Target, an ABM domain-containing protein from Actinomycetes: MRYLAQAIHYPKPEHRDDLIAAMGRMRAASAAVDGLEEIGGFEDADAGRLVAISVWSSLEAFQAGMAQLGAAIADVPFDEWERQKGSMQVFPQVA

Starting antibody Fv: VH: QVQLVQSGAEVKKPGASVKVSCKASGYNVEYYIINWMRQAPGQGLEWMGWIDFDDGETTYADKFQGRVTFTLDTSISTAYMELSRLRSDDTAVYYCARGQNMYLPSVLPYWGQGTLVTVSS VL: DVVMTQSPLSLPVTLGQPASISCRSSQSLSRGGSVAYLHWYLQKPGQSPQLLIYLVSNRASGVPDRFSGSGSGTDFTLKISRVEAEDVGVYYCMQALTLPYTFGQGTKLEIK

Computed backbone of the complex, before any changes:
């Protein structure tokens, strides 16, 4: 069963490009991650937010792969770079 | 600058409870979890569990389930660990530690200074 | 619980020489990928533990490059290429794949 992971980030204006660069490092690291089928970073410019999407072959793949991707951004101080706390949610595929 | 400052040393009798505080500063506490560990004199480290500052959700190691309670006071950025029905083998230094970030919660780069709890009759 | 076994438990080393610490787990610390949930900490005398290495081989911020980690599955190694006086203390490996998180018994590094 495939899973969609969605992460939402609310950058401070002066840190928007820093967060986009961090998303790029996660995407670069994704080539070595088992069970990761899709990954991409997107912007909702009207809301001033960034949306990271990834699709995983299983929940187990997501749990293992997210730590591997997280190592690429271990130094990111989300609380300093964001104007409000983001979120991460994981949803099973139903269609 | 990230700091975790713990309450001072305590001496307790068997059967009592102890409540250790861990005050966080230098960062937005809602982003991070607090782990609790202990270290008996001359021995290694033992993980006790964690509490998420965002929603107050707790996870306890089975060994401590039913005796330990983690709580928060978000208004003063402070986490608490309460251990009840103390016995002499609960004598240890108790540590709080903060996770790295939302992607690496088990990686612990910041630790409090430790709180010695001595349980003696 | 996952048992973490370190060797040696006592490691006297001459300044400037290499040191190597082994950590073995009772279960694999990987979930089918290259990542293993194994971290290393140093506790200097009279201090709290400090993070050295996370996820086998990633150095924490501020950790000198003379520290390196390696391993996979159940076998992991921390290496110090040239031991310095400030490296004295107790080294712990920690597994973070399965609750409860568990630590090795520690390796006490001393200058001889």
């Amino acid at each position: 069963m495939r899973y969609l992971a969605q992460a939402i980030h609310y950058p401070k204006p002066e840190h928007r490009d820093d967060l986009i660069a961090a998303m790029g490092r996660m995407r670069a690291a994704s080539a070595a991650v088992d069970g990761l089928e899709e990954i991409g970073g997107f912007e909702d410019a009207d809301a001033g937010r960034l949306v990271a999407i990834s699709v995983w072959s299983s929940l187990e793949a997501f749990q293992a792969g997210m730590a591997q991707l997280g190592a690429a951004i271990a130094d990111v101080p989300f609380d300093e770079w964001e104007r409000q706390k983001g979120s991460m949610q994981v949803f099973p595929q139903v269609a | 600058q990230v700091q975790l400052v713990q309450s001072g040393a305590e001496v307790k009798k068997p059967g009592a409870s102890v409540k250790v505080s861990c005050k966080a500063s230098g960062y937005n506490v809602e982003y991070y979890i607090i782990n609790w560990m202990r270290q008996a004199p001359g021995q290694g480290l033992e993980w006790m569990g964690w509490i998420d500052f965002d929603d107050g959700e707790t996870t306890y190691a089975d060994k401590f389930q039913g005796r330990v309670t983690f709580t928060l006071d978000t208004s003063i950025s402070t986490a608490y660990m309460e251990l009840s029905r103390l016995r002499s083998d609960d004598t240890a230094v108790y540590y709080c530690a903060r996770g790295q970030n939302m992607y690496l919660p088990s990686v612990l780069p910041y630790w409090g200074q430790g709180t010695l709890v001595t349980v003696s009759s | 619980d996952v048992v973490m076994t370190q060797s040696p438990l006592s490691l006297p080393v001459t300044l400037g020489q290499p040191a190597s610490i082994s950590c073995r787990s009772s279960q694999s610390l990987s979930r089918g990928g290259s990542v293993a949930y194994l971290h290393w900490y140093l506790q200097k005398p009279g201090q709290s533990p400090q993070l050295l290495i996370y996820l086998v081989s990633n150095r924490a911020s501020g950790v000198p490059d003379r520290f390196s980690g390696s391993g996979s599955g159940t076998d992991f190694t921390l290496k110090i290429s040239r031991v310095e006086a400030e490296d004295v203390g107790v080294y712990y490996c920690m597994q973070a794949l399965t609750l409860p998180y568990t630590f090795g018994q520690g390796t006490k590094l001393e200058i001889k």

The site ran along a helical stretch of the target, from Q63 to D79, and into a loop bearing E82 and K85, with target H9, M26 and M88 nearby. The light chain met the early part of this stretch, heavy CDR-H3 its largely hydrophobic middle, and heavy CDR-H1 the charged end. Residues are numbered sequentially along each chain, not by an antibody scheme. No design was made or tested; all structures and binding effects were computed.

## Design 1: heavy N101->L

Heavy N101, in CDR-H3, hydrogen-bonded to the backbone of target I73 and lay against F78. Leucine there was predicted to weaken binding. It held no steady contact, and neighbouring heavy M102 and Y103 lost contacts too, suggesting that the amide had anchored the loop.

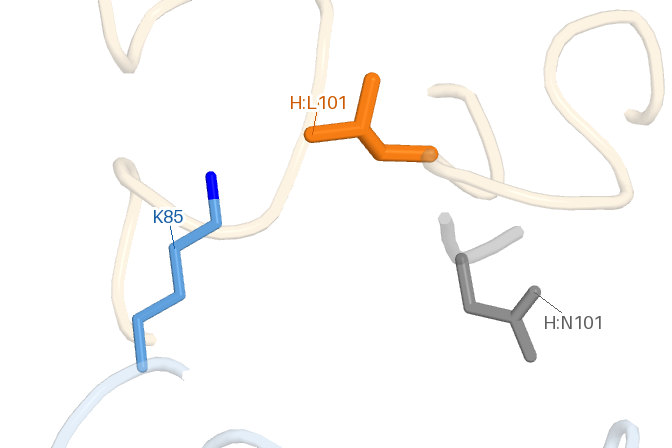
Heavy N101->L with target K85, the old binder overlaid on the new pose (old side chain gray, new orange, target blue). Only one of the repeated predictions is pictured each time, with dashes for its possible hydrogen bonds; the text goes by what most predictions agree on, which may be fewer bonds.

## Design 2: heavy E30->Y, light S34->E

Heavy E30 bonded through its backbone to target K85, while light S34 hydrogen-bonded to target Q68. Predicted binding was essentially unchanged. Tyrosine kept the backbone bond, which needs no particular side chain. Glutamate lost the Q68 bond, apparently at little cost.

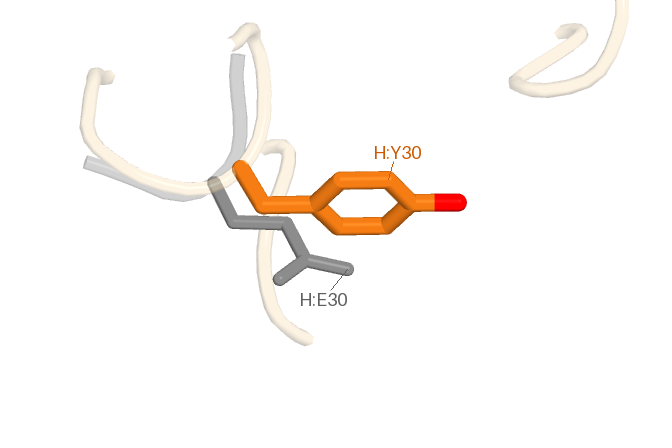
Heavy E30->Y, with no target residue near enough to show.

## Design 3: heavy N28->P and N101->L, light N58->G

Heavy N28 made a backbone hydrogen bond to target D79, heavy N101 held target I73 and F78, and light N58 grazed target A71. This design was expected to be a much weaker binder, and it could not be placed reliably. Proline lacks a backbone NH and may have compounded the harm seen with leucine alone.

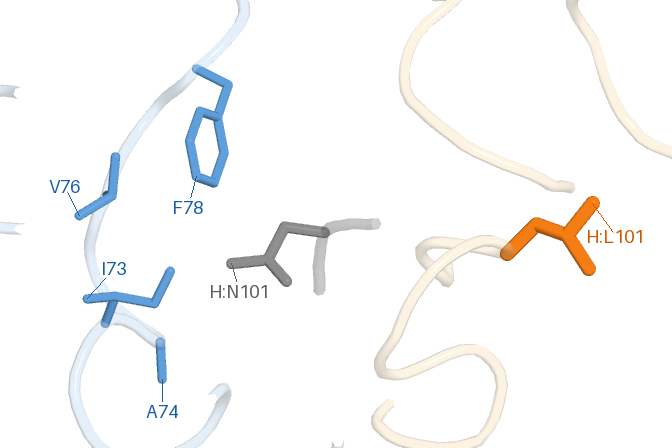
Heavy N101->L overlaid on the earlier pose, with target I73, A74, V76 and F78.

## Design 4: light S34->R

Light S34, the CDR-L1 partner of target Q68, became arginine. The mutation left predicted binding about where it was. A salt bridge to target D34 replaced the hydrogen bond, perhaps an even trade because charged groups must shed water to pair.

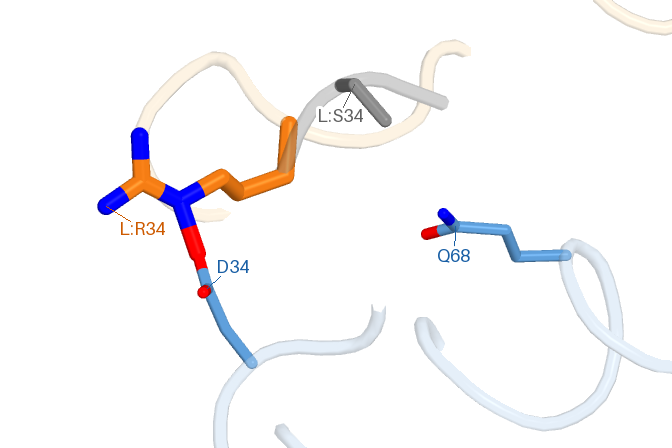
Light S34->R with target D34 and Q68.

## Design 5: heavy E30->S, light G32->Y

Heavy E30 offered only its backbone to target K85, and light G32 scarcely reached target D34. Together the mutations were predicted to strengthen binding, and this became the running best. Serine kept the backbone bond, tyrosine settled against target E60 and A61, and light S34 gained target A64, although heavy Y103 lost its bond to target H9. The ring's added surface was a plausible cause, but it was not tried alone.

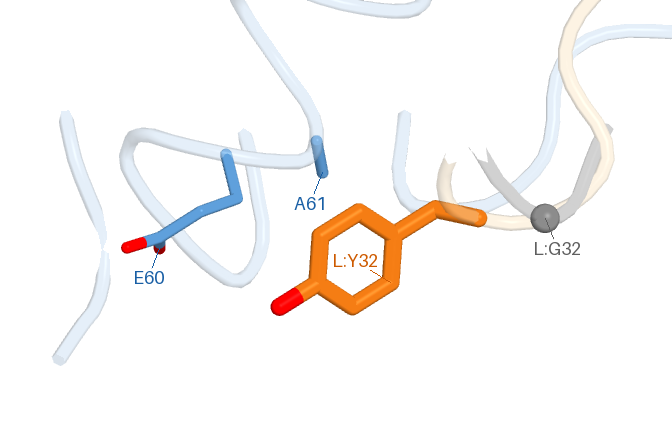
Light G32->Y with target E60 and A61.

## Design 6: heavy Y32->V and Y103->S

Heavy Y32 hydrogen-bonded to target D79, and heavy Y103 nestled among target M26, M66, G70, I73, F78 and M88. Replacing both was predicted to weaken binding greatly. No dependable pose emerged. Serine probably left the hydrophobic pocket unfilled, while valine had no hydroxyl for D79.

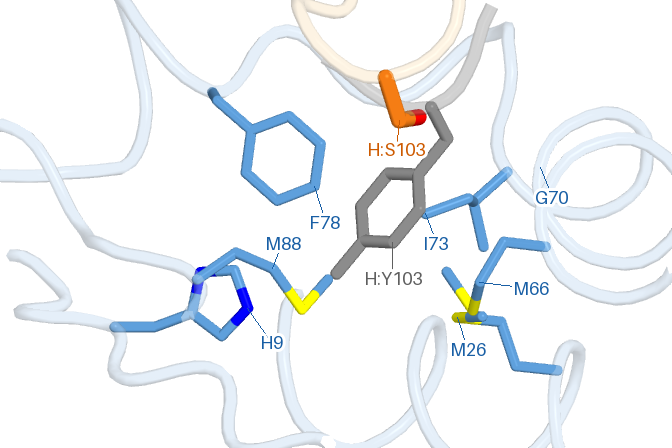
Heavy Y103->S with target H9, M26, M66, G70, I73, F78 and M88.

## Design 7: light Y54->T

Light Y54, a framework residue, covered target A71 and A74. The threonine variant was expected to be a weaker binder than the running best. It made no lasting contact, and heavy N101 lost its bond to target I73. These small alanines seemed to need a partner with more reach.

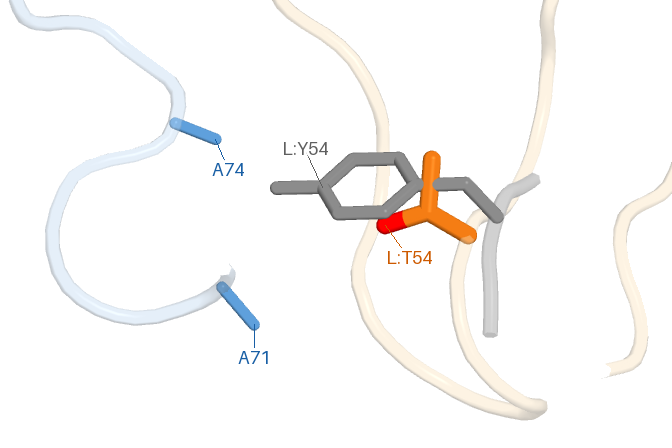
Light Y54->T with target A71 and A74.

## Design 8: heavy I33->L

Heavy I33, in CDR-H1, had no stable contact with the target. Exchanging it for its isomer made no appreciable difference to predicted binding. Leucine likewise stayed off the target, and the mutation was set aside.

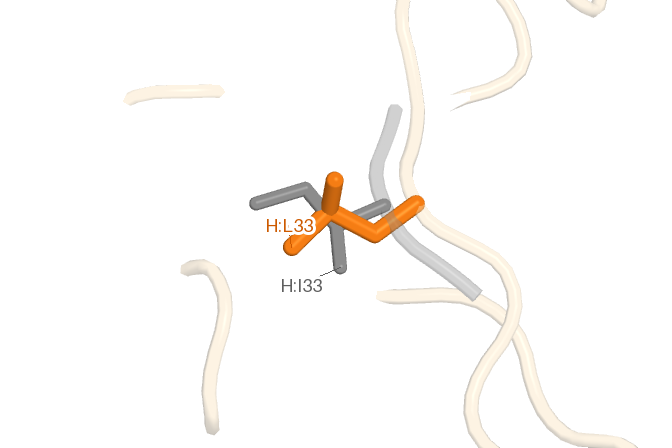
Heavy I33->L, with no target residue near enough to show.

## Design 9: heavy G99->N

Heavy G99 sat at the base of CDR-H3 without engaging the target. Asparagine was predicted to strengthen binding and joined the running best. It formed no steady contact itself, but heavy M102 gained packing against target H9 and F78. Replacing a flexible glycine may have steadied the loop.

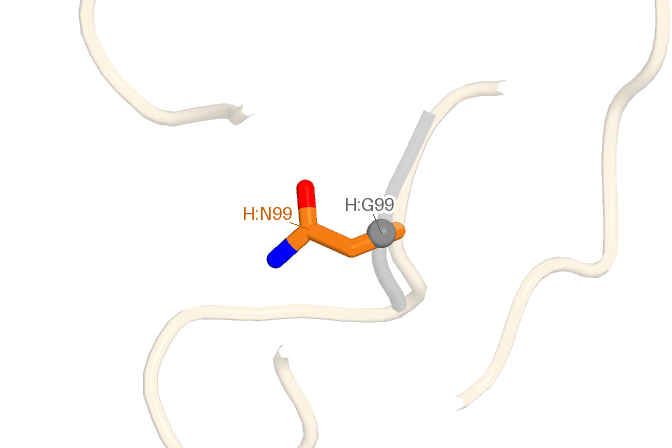
Heavy G99->N, with no target residue within drawing range.

## Design 10: heavy Y27->K, light V35->S and Y37->M

Heavy Y27 brushed target D79, and light V35 rested on target Q68. Light Y37 touched target A67 and bonded to the backbone of Q63 and A64. The design was expected to bind about as well as the running best. Lysine and serine made only glancing contacts, while methionine kept A67 without the hydrogen bonds. Those bonds were either dispensable or offset by other shifts.

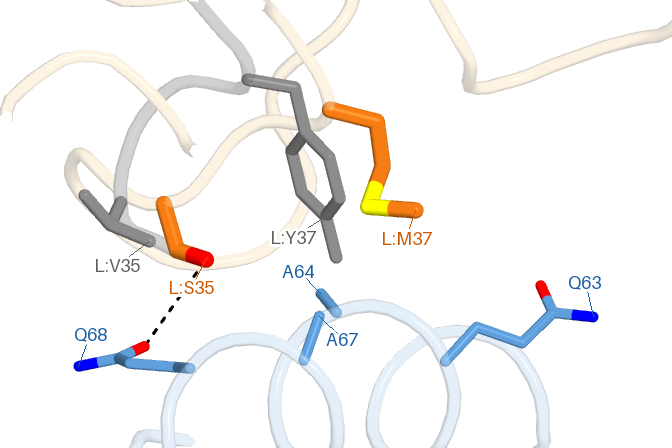
Light Y37->M and V35->S with target Q63, A64, A67 and Q68.

## Design 11: heavy Y31->D and L104->H

Heavy Y31 lay against target F78, D79, E82 and K85, hydrogen-bonding to E82 and the backbone of Q84 and K85. Heavy L104 covered target A67, G70 and A74. The pair of mutations was predicted to weaken binding sharply, leaving no reliable pose. Aspartate probably faced repulsion from the target's acids, and histidine brought polarity to a nonpolar patch.

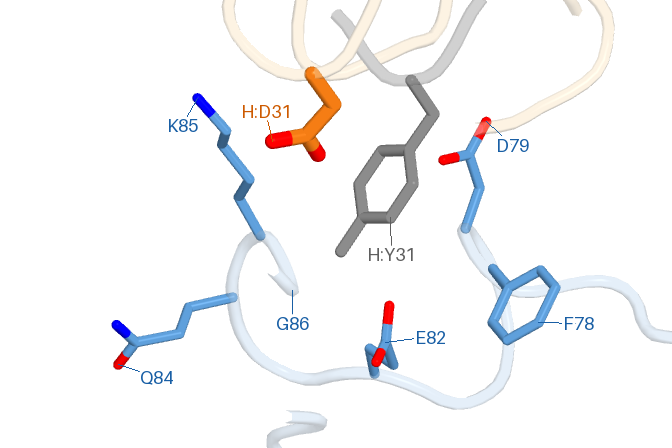
Heavy Y31->D with target F78, D79, E82, Q84, K85 and G86.

## Design 12: heavy Y32->P and Y103->R, light Y54->H

Heavy Y32 held target D79, heavy Y103 filled the hydrophobic pocket, and light Y54 covered target A71 and A74. A far weaker binder was expected from these changes, and its placement was uncertain. Burying arginine's charge was likely costly, though proline or histidine could also have contributed.

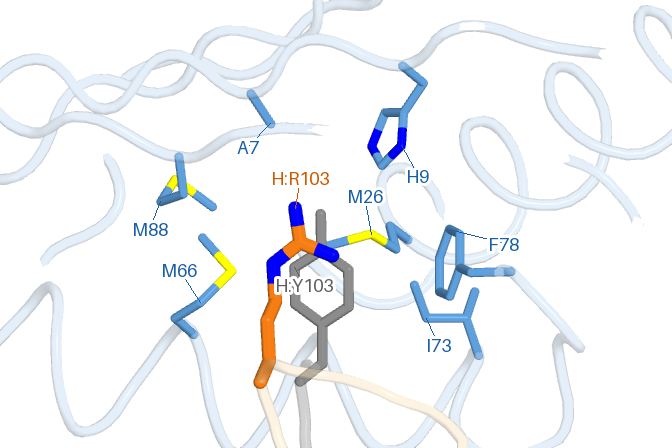
Heavy Y103->R with target A7, H9, M26, M66, I73, F78 and M88.

## Design 13: heavy Q100->L and N101->Y

Both amides bonded to the target backbone, heavy Q100 at A74 and heavy N101 at I73 and V76. Their replacement was predicted to weaken binding. Leucine kept only packing against A74, while tyrosine bonded to the backbone of target M66 and touched G70 and I73. Heavy Y32 lost target D79, suggesting that the new arrangement disturbed the wider fit.

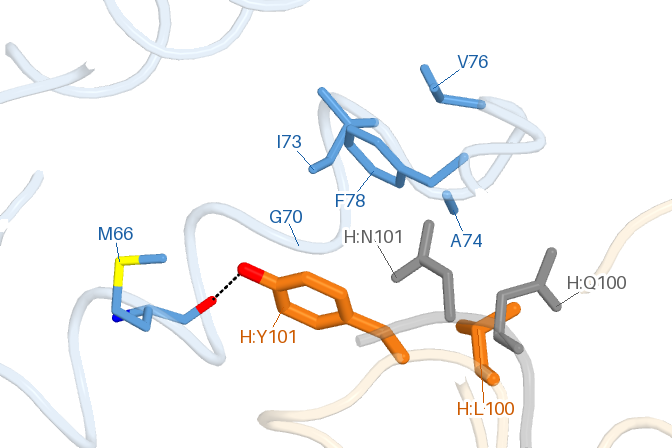
Heavy N101->Y and Q100->L with target M66, G70, I73, A74, V76 and F78.

## Design 14: heavy M102->E

Heavy M102 leaned on target H9, F78 and M88. With glutamate, predicted binding hardly moved. Only the F78 contact survived, so this position appeared tolerant, perhaps because the carboxylate could remain in water.

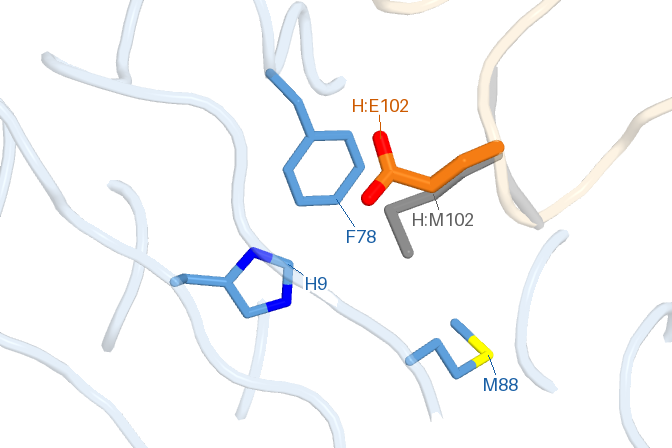
Heavy M102->E with target H9, F78 and M88.

## Design 15: heavy Y31->L and L104->F

Heavy Y31 gripped the target from F78 to K85, and heavy L104 lay over target A67, G70 and A74. These hydrophobic substitutions were predicted to weaken binding severely. No trustworthy pose was found. Leucine could not supply tyrosine's side-chain hydrogen bonds, and phenylalanine may have crowded the helix; the two effects were not separated.

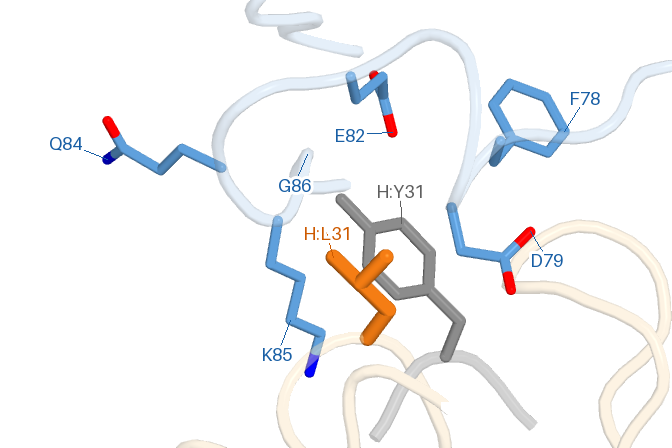
Heavy Y31->L with target F78, D79, E82, Q84, K85 and G86.

## Design 16: heavy I33->L and S106->T, light V35->S

Heavy I33 and S106 had no persistent target contacts, while light V35 touched target Q68. The combination was expected to be a stronger binder and became the running best. Light S35 met both target A64 and Q68, and the two new heavy residues stayed off the target. Heavy Y103 gained packing on target H9, though CDR-H3 lost some elsewhere. The contacts did not clearly explain the gain, and both heavy I33->L and light V35->S had appeared in neutral designs.

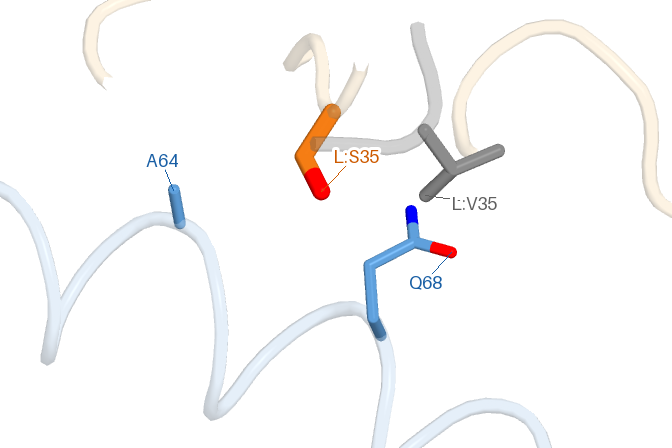
Light V35->S with target A64 and Q68.

## The resulting design and its site

Design 16 was the best overall: VH: QVQLVQSGAEVKKPGASVKVSCKASGYNVSYYLINWMRQAPGQGLEWMGWIDFDDGETTYADKFQGRVTFTLDTSISTAYMELSRLRSDDTAVYYCARNQNMYLPTVLPYWGQGTLVTVSS VL: DVVMTQSPLSLPVTLGQPASISCRSSQSLSRYGSSAYLHWYLQKPGQSPQLLIYLVSNRASGVPDRFSGSGSGTDFTLKISRVEAEDVGVYYCMQALTLPYTFGQGTKLEIK

It carried heavy E30->S, I33->L, G99->N and S106->T with light G32->Y and V35->S. Its interface was modelled with confidence, and it was expected to be a much stronger binder than the starting antibody.

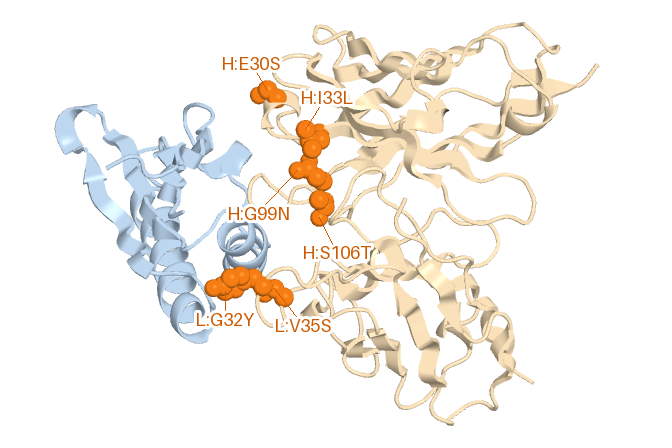
The final complex, with the target pale blue, the binder pale orange and side chains that differ from the start as orange spheres.

The predictions favored keeping the central contacts and adjusting their surroundings. That meant an aromatic ring at heavy 103 for the methionine-rich pocket, tyrosines at heavy 31 and 32 for the region around target D79 and E82, and leucine at heavy 104 against the helix, although these four were changed only in combinations. Single mutations supported a small amide at heavy 101 for the target backbone and a large ring at light 54 for target A71.

Predicted gains came with asparagine at heavy 99 and with combinations that included tyrosine at light 32 or serine at light 35. Heavy 30, heavy 102 and light 34 accepted varied chemistry. The changes to avoid, by these predictions, were small or charged residues in the pocket, an acid facing the target's acids, prolines in CDR-H1, and hydrophobic side chains in place of those that bonded to the target backbone from the heavy chain.